# Substitutions in an antibody Fv designed against phospholipase A2

The target was phospholipase A2 from *Engystomops pustulosus*.

Target sequence: MVVGAQATTLQFTEMINQMTKRSAVAYAFYGCHCGLGKKGVPLDAIDRCCHRQDCCYEELRQRGCFPITQTYKFSISLGTVVCDDTDLNGCARLTCLCDQRASLCFDQFDNYFSKSNSYNILRLNCRGNEPPCEL

Starting Fv, numbered sequentially along each chain: VH: EVQLQQSGPELVKPGASVKMSCKASGYNSDEQEYHWVKQKPGQGLEWIGFILFKDGIIKYNEKFKGKATLTSDKSSSTAYMELSSLTSKDSAVYYCARDDEDHNTIEYWGQGTTLTVSS VL: DVLMTQTPLSLPVSLGDQASISCRSSQSMLLFFGAYDFEWYLQKPGQSPKLLIYKVSNRASGVPDRFSGSGSGTDFTLKISRVEAEDLGVYYCFQENLLQNTFGGGTKLEIK

The two are predicted to dock like this:
Amino acid sequence: MVVGAQATTLQFTEMINQMTKRSAVAYAFYGCHCGLGKKGVPLDAIDRCCHRQDCCYEELRQRGCFPITQTYKFSISLGTVVCDDTDLNGCARLTCLCDQRASLCFDQFDNYFSKSNSYNILRLNCRGNEPPCEL
Amino acid sequence: EVQLQQSGPELVKPGASVKMSCKASGYNSDEQEYHWVKQKPGQGLEWIGFILFKDGIIKYNEKFKGKATLTSDKSSSTAYMELSSLTSKDSAVYYCARDDEDHNTIEYWGQGTTLTVSS
Amino acid sequence: DVLMTQTPLSLPVSLGDQASISCRSSQSMLLFFGAYDFEWYLQKPGQSPKLLIYKVSNRASGVPDRFSGSGSGTDFTLKISRVEAEDLGVYYCFQENLLQNTFGGGTKLEIK
């Protein structure tokens, strides 16, 4: 079973492409917490966005959702993401909200974006104790 | 305006190596990718690889591993590509190109360096 | 190996016609990693390539609105609503992901 990696869904890819000036490829293996694998202290503010998304996804897994494979509906309205699934407590809606928060976080902290961290595929520099998820 | 100035034409013998350069005017050492692209006469574009100036991260097209070696010199704002063990199949125009830092798109292209490998 | 297949290889048109160029990626791994980027370039005779479209559908600076890009996954399209003489040349698609960057084989747009 492949567990814990942040596979980018087609919807999340489109969300990132629309909400940030960068392509979704820029975030696919960013830092220590974006994309596959998570360990260590987040490298910067962008990586912390992904750590929070990991925590959001873990909360959903505990509810019985599978956010990595979950499809959902969203639209862009007034310059921001709107999650369009009507079941407010459904896995689709809740996964979309995790991804919405991450995409807005990427845009908010774009000034900290580092291409060196964007190509961190091997994760050899990911050390230290991962921060706890906030409750 | 960013301009990329590539080194001049090269005429070399089979088996030799050649090193061509790409210098950006107005370059700073921020996170810029320098891409290299091959185009044989009358044929399409073939991506060779890129180098990230900041820390020397390199990504190669598998077809060019062992053929091309990408390097950079931050102090002179110059990217280099060395081609080794040249054959007539290496005769082509070679472009360097730099990304736009904000959009990660290959936006700025050099004029090309013509390499002729003659027997 | 990723193969980017462009169709058609040659596209003869009359001025004012609509033109459509397709690009298909052979690599399904894009969906596995969930991230890709897709661009269109035009190379006019004797010139270096120039960016037309980035992030699938965004026009680069100075590109007329008669150019539009669309697509997702493995299938992408460039449309020109009204071909003009200055549009002649070879069009290349370009796909990037974390594993590989690949140009398509090219489509020559020419006036018949």
């Amino acid at each position: 079973m492949v567990v814990g990696a942040q596979a980018t869904t087609l919807q999340f890819t489109e969300m990132i492409n629309q909400m940030t000036k960068r392509s979704a490829v820029a975030y696919a293996f960013y830092g220590c917490h974006c994309g596959l694998g998570k360990k260590g202290v987040p490298l910067d503010a962008i990586d912390r966005c992904c750590h929070r998304q990991d925590c959001c996804y873990e909360e959903l897994r505990q509810r019985g959702c599978f956010p990595i494979t979950q499809t959902y509906k969203f639209s862009i309205s007034l310059g921001t993401v709107v999650c369009d699934d009507t079941d407010l407590n459904g896995c689709a809606r809740l996964t979309c909200l995790c991804d919405q928060r991450a995409s807005l976080c990427f845009d908010q902290f774009d000034n900290y974006f580092s291409k060196s961290n964007s190509y961190n595929i091997l994760r050899l520099n990911c050390r230290g104790n991962e921060p706890p998820c906030e409750l | 305006e960013v301009q990329l100035q590539q080194s001049g034409p090269e005429l070399v013998k089979p088996g030799a190596s050649v090193k061509m350069s790409c210098k950006a005017s107005g370059y700073n050492s921020d996170e810029q990718e320098y891409h290299w692209v091959k185009q044989k006469p009358g044929q399409g574009l073939e991506w060779i690889g890129f180098i990230l100036f900041k820390d020397g991260i390199i990504k190669y097209n598998e077809k060019f591993k062992g053929k091309a070696t990408l390097t950079s010199d931050k102090s002179s704002s110059t990217a280099y590509m060395e081609l080794s063990s040249l054959t007539s199949k290496d005769s082509a125009v070679y472009y360097c190109a730099r990304d736009d830092e904000d959009h990660n798109t290959i936006e700025y292209w050099g004029q090309g360096t013509t390499l002729t490998v003659s027997s | 190996d990723v193969l980017m297949t462009q169709t058609p290889l040659s596209l003869p048109v009359s001025l004012g016609d609509q033109a459509s160029i397709s690009c298909r990626s052979s690599q399904s791994m894009l969906l596995f990693f969930g991230a890709y980027d897709f661009e269109w370039y035009l190379q006019k005779p004797g010139q270096s390539p120039k960016l037309l479209i980035y992030k699938v559908s965004n026009r680069a600076s100075g590109v007329p609105d008669r150019f539009s890009g669309s697509g997702s996954g493995t299938d992408f399209t460039l449309k020109i609503s009204r071909v003009e003489a200055e549009d002649l040349g070879v069009y290349y698609c370009f796909q990037e992901n974390l594993l590989q960057n690949t140009f398509g084989g090219g489509t020559k747009l020419e006036i018949k």

All structures and outcomes were predicted by a model rather than measured, and real binding may differ.

## Round 1: light-chain Leu31Phe, Tyr36Phe, Phe38Leu and Leu99Phe

Together, these four substitutions were predicted to improve binding, and the variant became the current lead. Light-chain Tyr36 had rested against target Leu10 and Thr13 and hydrogen-bonded to Glu14, whereas Phe36, lacking the hydroxyl, only grazed target Val25. The other three positions made no persistent contact before or after, so the contacts did not explain the gain.

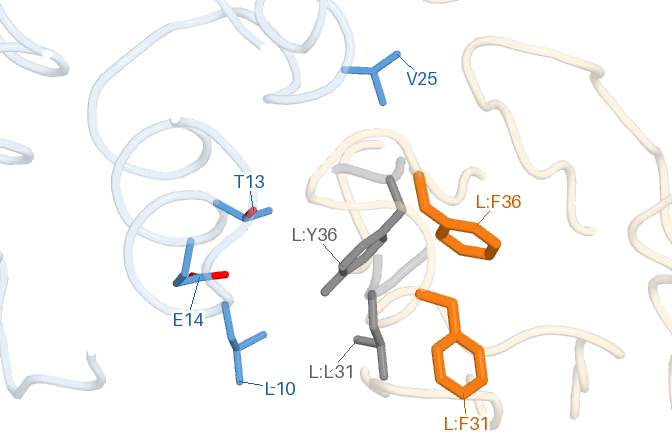
Light-chain Tyr36Phe and Leu31Phe, with old side chains gray, new ones orange, and target Leu10, Thr13, Glu14 and Val25 blue. Only one of the repeated predictions is pictured each time, with dashes for its possible hydrogen bonds; the text follows the consensus of the predictions, so the two can differ.

## Round 2: heavy-chain His103Asn and light-chain Leu30Gly

Predicted binding was stronger with His103Asn and Leu30Gly, and both were kept. Heavy-chain Asn103 largely gave up the histidine's contact with target Lys21. Light-chain Gly30 exchanged packing against target Leu10 for a backbone hydrogen bond to Thr13, while neighboring Phe31 engaged target Phe12, Thr13 and Ile16. Glycine's flexibility may have let the loop settle against this helix.

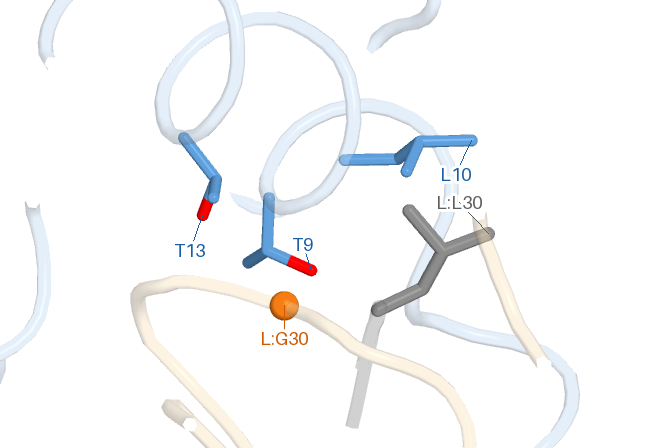
Light-chain Leu30Gly beside target Thr9, Leu10 and Thr13, with the old binder overlaid on the new pose.

## Round 3: heavy-chain Glu33Tyr and light-chain Asp37Phe

The variant carrying Glu33Tyr and Asp37Phe ranked worse than the current lead and was dropped. Heavy-chain Tyr33 still lay against target Lys115 and Tyr119, but lost glutamate's salt bridge to the former and hydrogen bond to the latter. Light-chain position 37 stayed against target Ser23. The missing charge pair was a plausible cost, although neither substitution was tested alone.

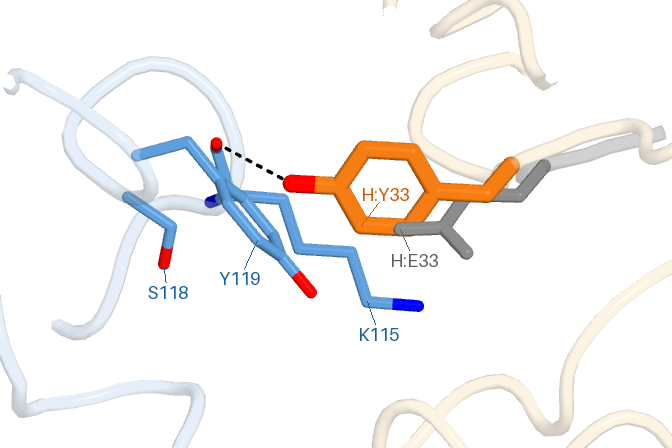
Heavy-chain Glu33Tyr with target Lys115, Ser118 and Tyr119.

## Round 4: light-chain Asp37Tyr and Leu98Pro

Asp37Tyr with Leu98Pro gave a large predicted loss, leaving the current lead unchanged. Light-chain Leu98 had covered a hydrophobic patch of target Val25, Ala28, Phe29 and Tyr119; the shorter proline reached only Ala28 and Phe29. Light-chain Tyr37 remained against target Ser23, but nearby light-chain Phe31 and Phe32 lost some packing.

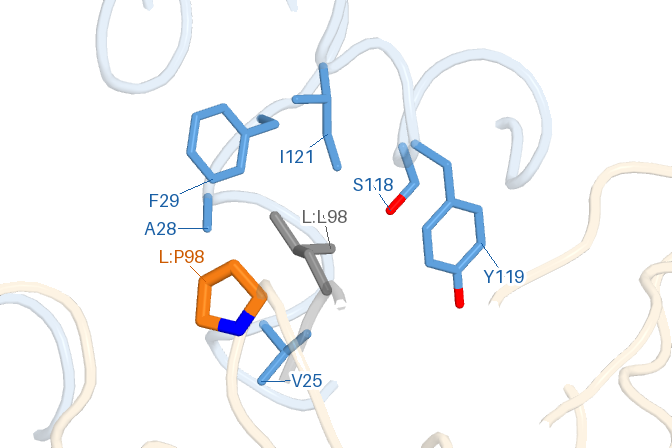
Light-chain Leu98Pro with target Val25, Ala28, Phe29 and Tyr119.

## Round 5: light-chain Gly30Ser and Leu98Pro

Predicted binding was about the same with Gly30Ser and Leu98Pro, and neither was adopted. Light-chain Ser30 lost the backbone hydrogen bond to target Thr13, and light-chain Pro98 retained only target Phe29. These losses left the neutral outcome unexplained. Tolerance of proline here suggested that Asp37Tyr, alone or in combination, had been the liability in round 4.

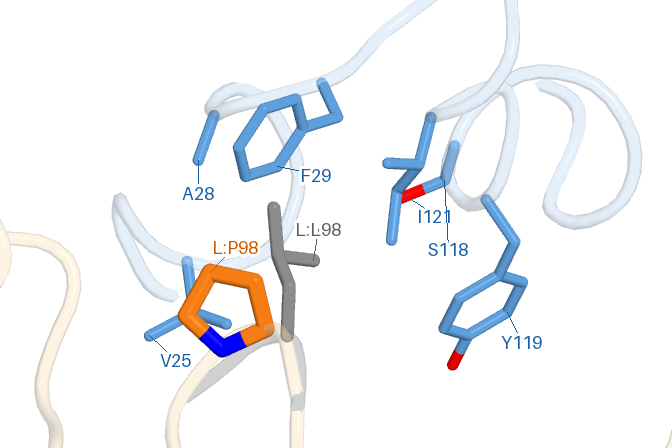
Light-chain Leu98Pro with target Val25, Phe29, Tyr119 and Ile121.

## Round 6: light-chain Ser28Val and Phe32Asp

Ser28Val and Phe32Asp weakened the modelled interaction and were discarded. Light-chain position 28 had no lasting contact in either form. Light-chain Phe32 had nestled among target Thr9, Phe12, Gly35, Leu36, Tyr57 and Ile68, and aspartate held none of them. A short, charged side chain probably suited this largely nonpolar pocket poorly.

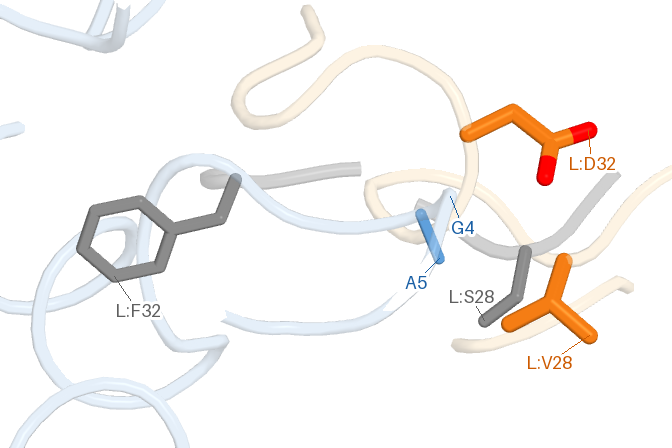
Light-chain Phe32Asp and Ser28Val with target Gly4 and Ala5, the old binder overlaid on the new pose.

## Round 7: light-chain Met29Asn and Phe33Lys

Met29Asn and Phe33Lys produced a predicted gain and entered the current lead. Light-chain Asn29 formed a backbone hydrogen bond to target Thr13, where methionine had only packed. Light-chain Lys33 surrendered the ring's contacts with target Leu36 and Ile68 and merely brushed Gln6. Elsewhere, heavy-chain Asn104 gained a hydrogen bond to target Arg22. The new polar contacts may have outweighed the lost packing.

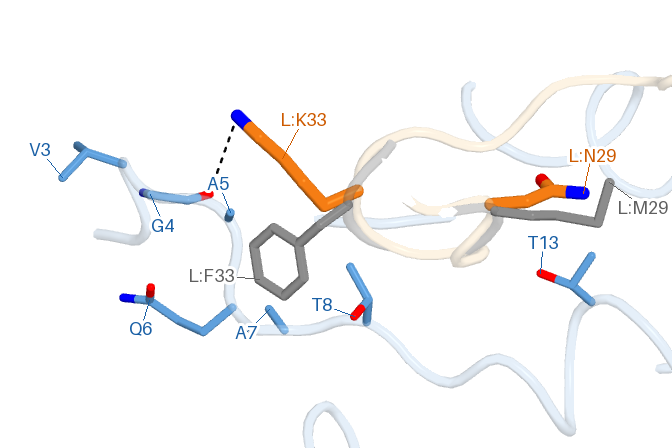
Light-chain Phe33Lys and Met29Asn with target Val3 through Thr8, and Thr13.

## Round 8: light-chain Phe31Trp and Leu98Phe

Phe31Trp and Leu98Phe were predicted to impair binding and were not retained. Light-chain Trp31 kept phenylalanine's contacts and added target Thr8, but light-chain Phe98 lost target Val25 and Ile121. Light-chain Phe32 also slipped away from target Phe12 and Tyr57, suggesting that the added bulk disturbed the surrounding fit.

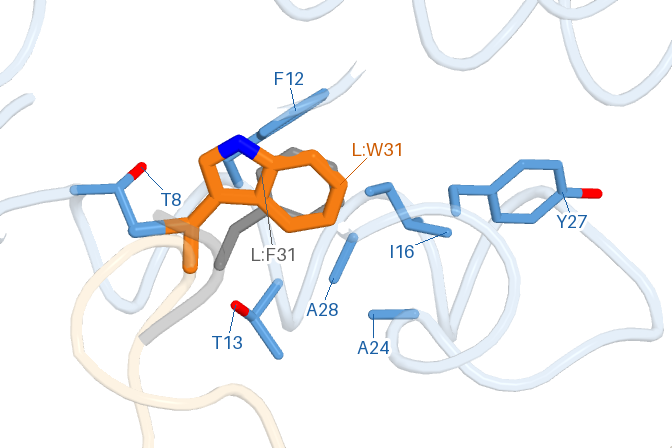
Light-chain Phe31Trp with target Thr8, Phe12, Ile16 and Tyr27.

## Round 9: heavy-chain Leu52Trp and light-chain Lys33Asp

The modelled interaction grew stronger with Leu52Trp and Lys33Asp, and both were carried forward. Heavy-chain Trp52 preserved leucine's contact with target Lys115 and extended to Ser116. Light-chain Asp33 stayed peripheral, skimming target Gln6 and Thr9. The broad indole ring offered one explanation, but the charge reversal could also have contributed.

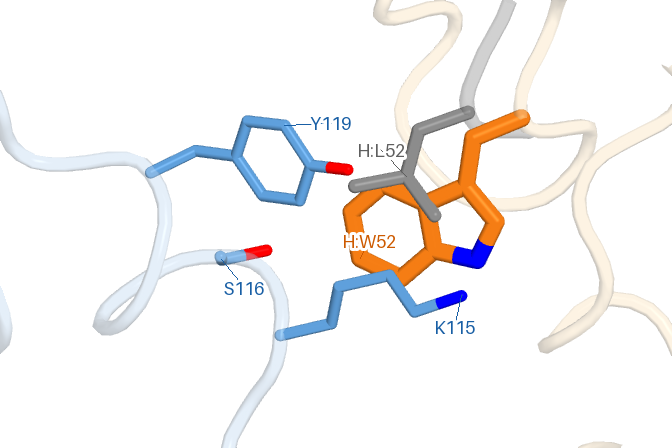
Heavy-chain Leu52Trp with target Lys115, Ser116 and Tyr119.

## Round 10: light-chain Asn29Glu and Phe32Gln

With Asn29Glu and Phe32Gln, the design ranked far worse, and the current lead stood. No reliable pose emerged, so the new contacts were unknown. Replacing the pocket-filling ring of light-chain Phe32 with a polar amide was a likely cost, though inseparable from the charge introduced near target Thr13.

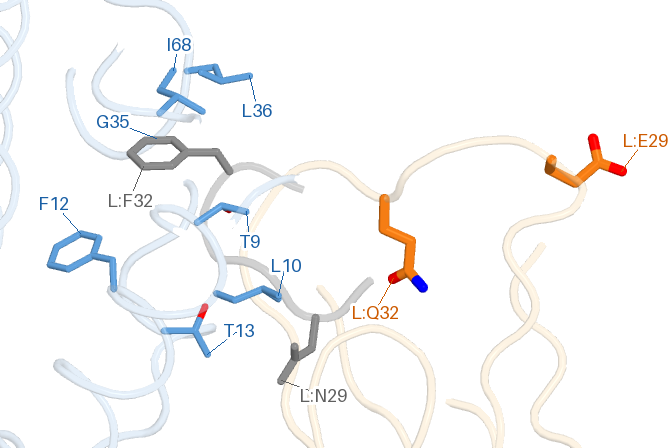
Light-chain Phe32Gln and Asn29Glu overlaid on the earlier pose, with target Phe12, Thr13, Leu36 and Ile68.

## Round 11: light-chain Ala35Glu and Phe99Tyr

Predicted binding was much weaker after Ala35Glu and Phe99Tyr, so both were dropped. Light-chain Ala35 had touched only target Val25; glutamate added Ala24, Ala28 and a hydrogen bond to Thr13. Either ring at light-chain position 99 met target Phe29 and Ile121. The contacts did not account for the loss, although burying polar groups against nonpolar surfaces may have been costly.

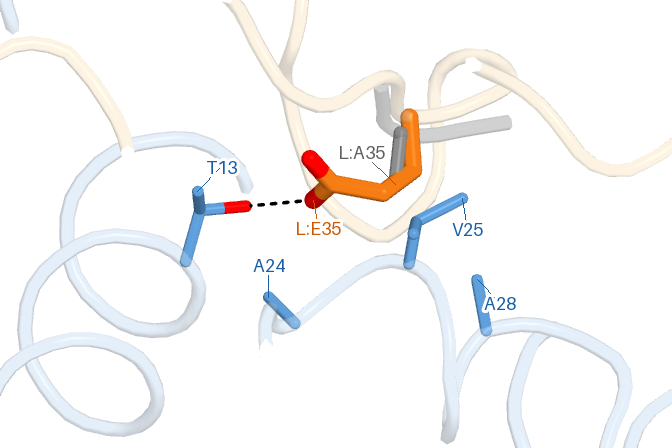
Light-chain Ala35Glu with target Thr13, Ala24, Val25 and Ala28.

## Round 12: heavy-chain Phe50Val and light-chain Asn29Ser

Phe50Val and Asn29Ser brought a large predicted loss and were set aside. Heavy-chain Val50 fell short of target Tyr119, which the phenyl ring had contacted, and heavy-chain Glu33 lost its hydrogen bond to that tyrosine. Light-chain Ser29 lacked the backbone hydrogen bond to target Thr13. Loosening at either site could have been responsible.

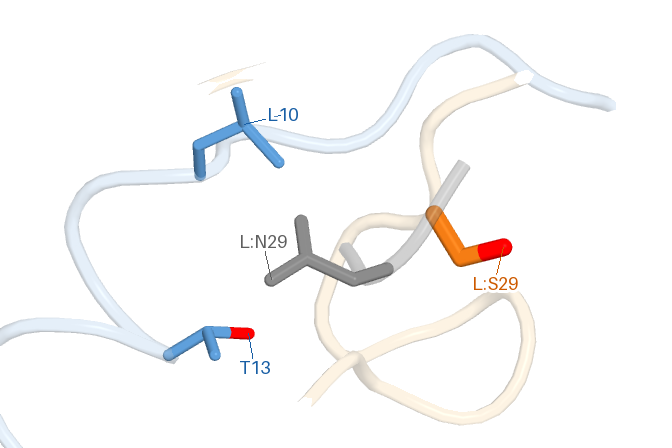
Light-chain Asn29Ser with target Leu10 and Thr13.

## Round 13: light-chain Gly30Ile and Phe31Met

The Gly30Ile and Phe31Met variant ranked far worse and was rejected. It could not be placed on the target with confidence. In the current lead, light-chain Phe31 lay among target Phe12, Ile16, Tyr27 and Ala28, with backbone hydrogen bonds to Thr9 and Thr13. Losing that ring while stiffening the adjacent backbone may have undone this arrangement.

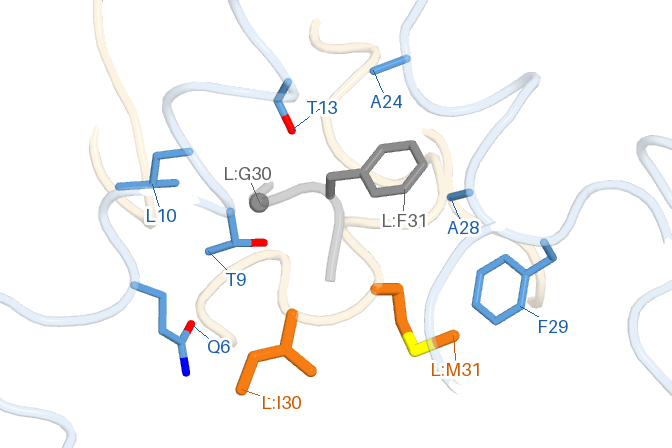
Light-chain Phe31Met and Gly30Ile overlaid on the earlier pose, with target Thr9, Leu10, Thr13 and Ala28.

## Round 14: heavy-chain Trp52Leu and light-chain Asn29Gln, Phe32Gly and Asp33Lys

These four substitutions made the modelled interaction much weaker, and none was kept. Heavy-chain Leu52 lost target Ser116, and light-chain Gln29 lost the bond to target Thr13. Light-chain Gly32 vacated the nonpolar pocket and, like Lys33, made only glancing contact around target Phe29. Besides reversing round 9, the set removed a probable hydrophobic anchor.

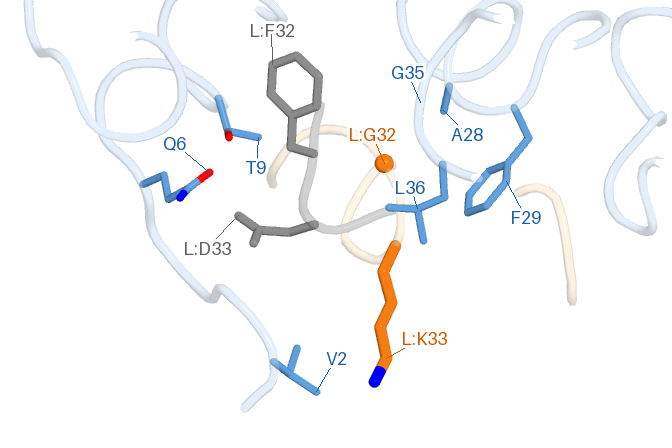
Light-chain Phe32Gly and Asp33Lys with target Thr9, Ala28, Phe29 and Leu36.

## Round 15: heavy-chain Asp55Lys and light-chain Phe32Gly

Asp55Lys and Phe32Gly were predicted to impair binding severely, and the current lead remained. Heavy-chain Lys55 lost aspartate's hydrogen bond to target Ser116, and light-chain Gly32 again gave up the pocket. The pose shifted, separating heavy-chain Phe50 and Ile57 from target Tyr119. Repulsion from target Lys115 may have compounded the loss of the ring.

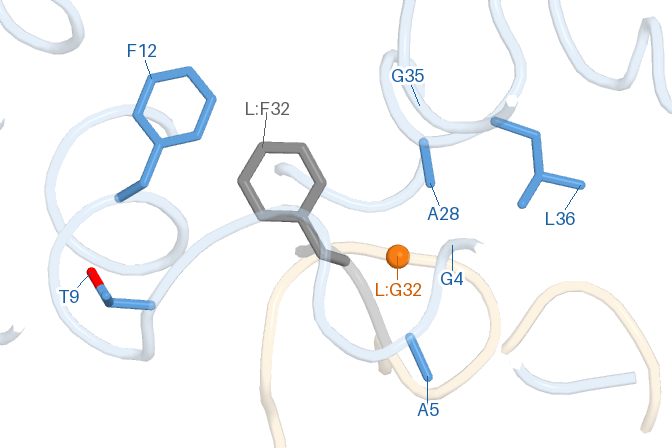
Light-chain Phe32Gly with target Thr9, Phe12, Gly35 and Leu36.

## Final design

The best design emerged in round 9 and combined the changes from rounds 1, 2, 7 and 9. It ranked far better than the starting Fv, with a confidently predicted interface.

Final sequence: VH: EVQLQQSGPELVKPGASVKMSCKASGYNSDEQEYHWVKQKPGQGLEWIGFIWFKDGIIKYNEKFKGKATLTSDKSSSTAYMELSSLTSKDSAVYYCARDDEDNNTIEYWGQGTTLTVSS VL: DVLMTQTPLSLPVSLGDQASISCRSSQSNGFFDGAFDLEWYLQKPGQSPKLLIYKVSNRASGVPDRFSGSGSGTDFTLKISRVEAEDLGVYYCFQENLFQNTFGGGTKLEIK

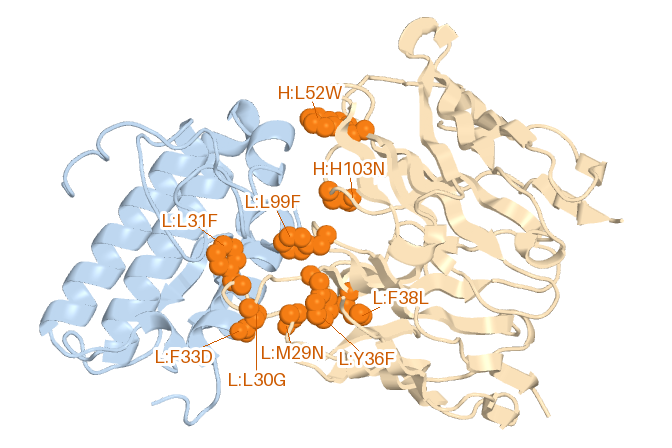
The final complex, with the target pale blue, the binder pale orange and side chains differing from the start as orange spheres.

## What the predictions favored

Because substitutions came in groups, these preferences were inferred. In the light chain, the predictions favored phenylalanines at positions 31 and 32, filling nonpolar surfaces around target Phe12, with flexible Gly30 alongside and backbone hydrogen bonds from Asn29 and Phe31 to target Thr13. Small light-chain Ala35 and hydrophobic Leu98 and Phe99 suited the patch of target Val25, Phe29 and Ile121, while light-chain position 33 accepted either charge.

In the heavy chain, they favored acidic Glu33 and Asp99 opposite target Lys115, Asp102 opposite target Lys21, and Asp55 hydrogen-bonding to target Ser116. Aromatic heavy-chain Phe50 and Trp52 covered the target helix spanning Lys115 to Tyr119.

The predictions argued against polar or tiny residues at light-chain position 32, aromatics at 37, extra bulk at 31 and 98 together, added polarity at 35 and 99 together, and removal of the heavy-chain acids at 33 and 55.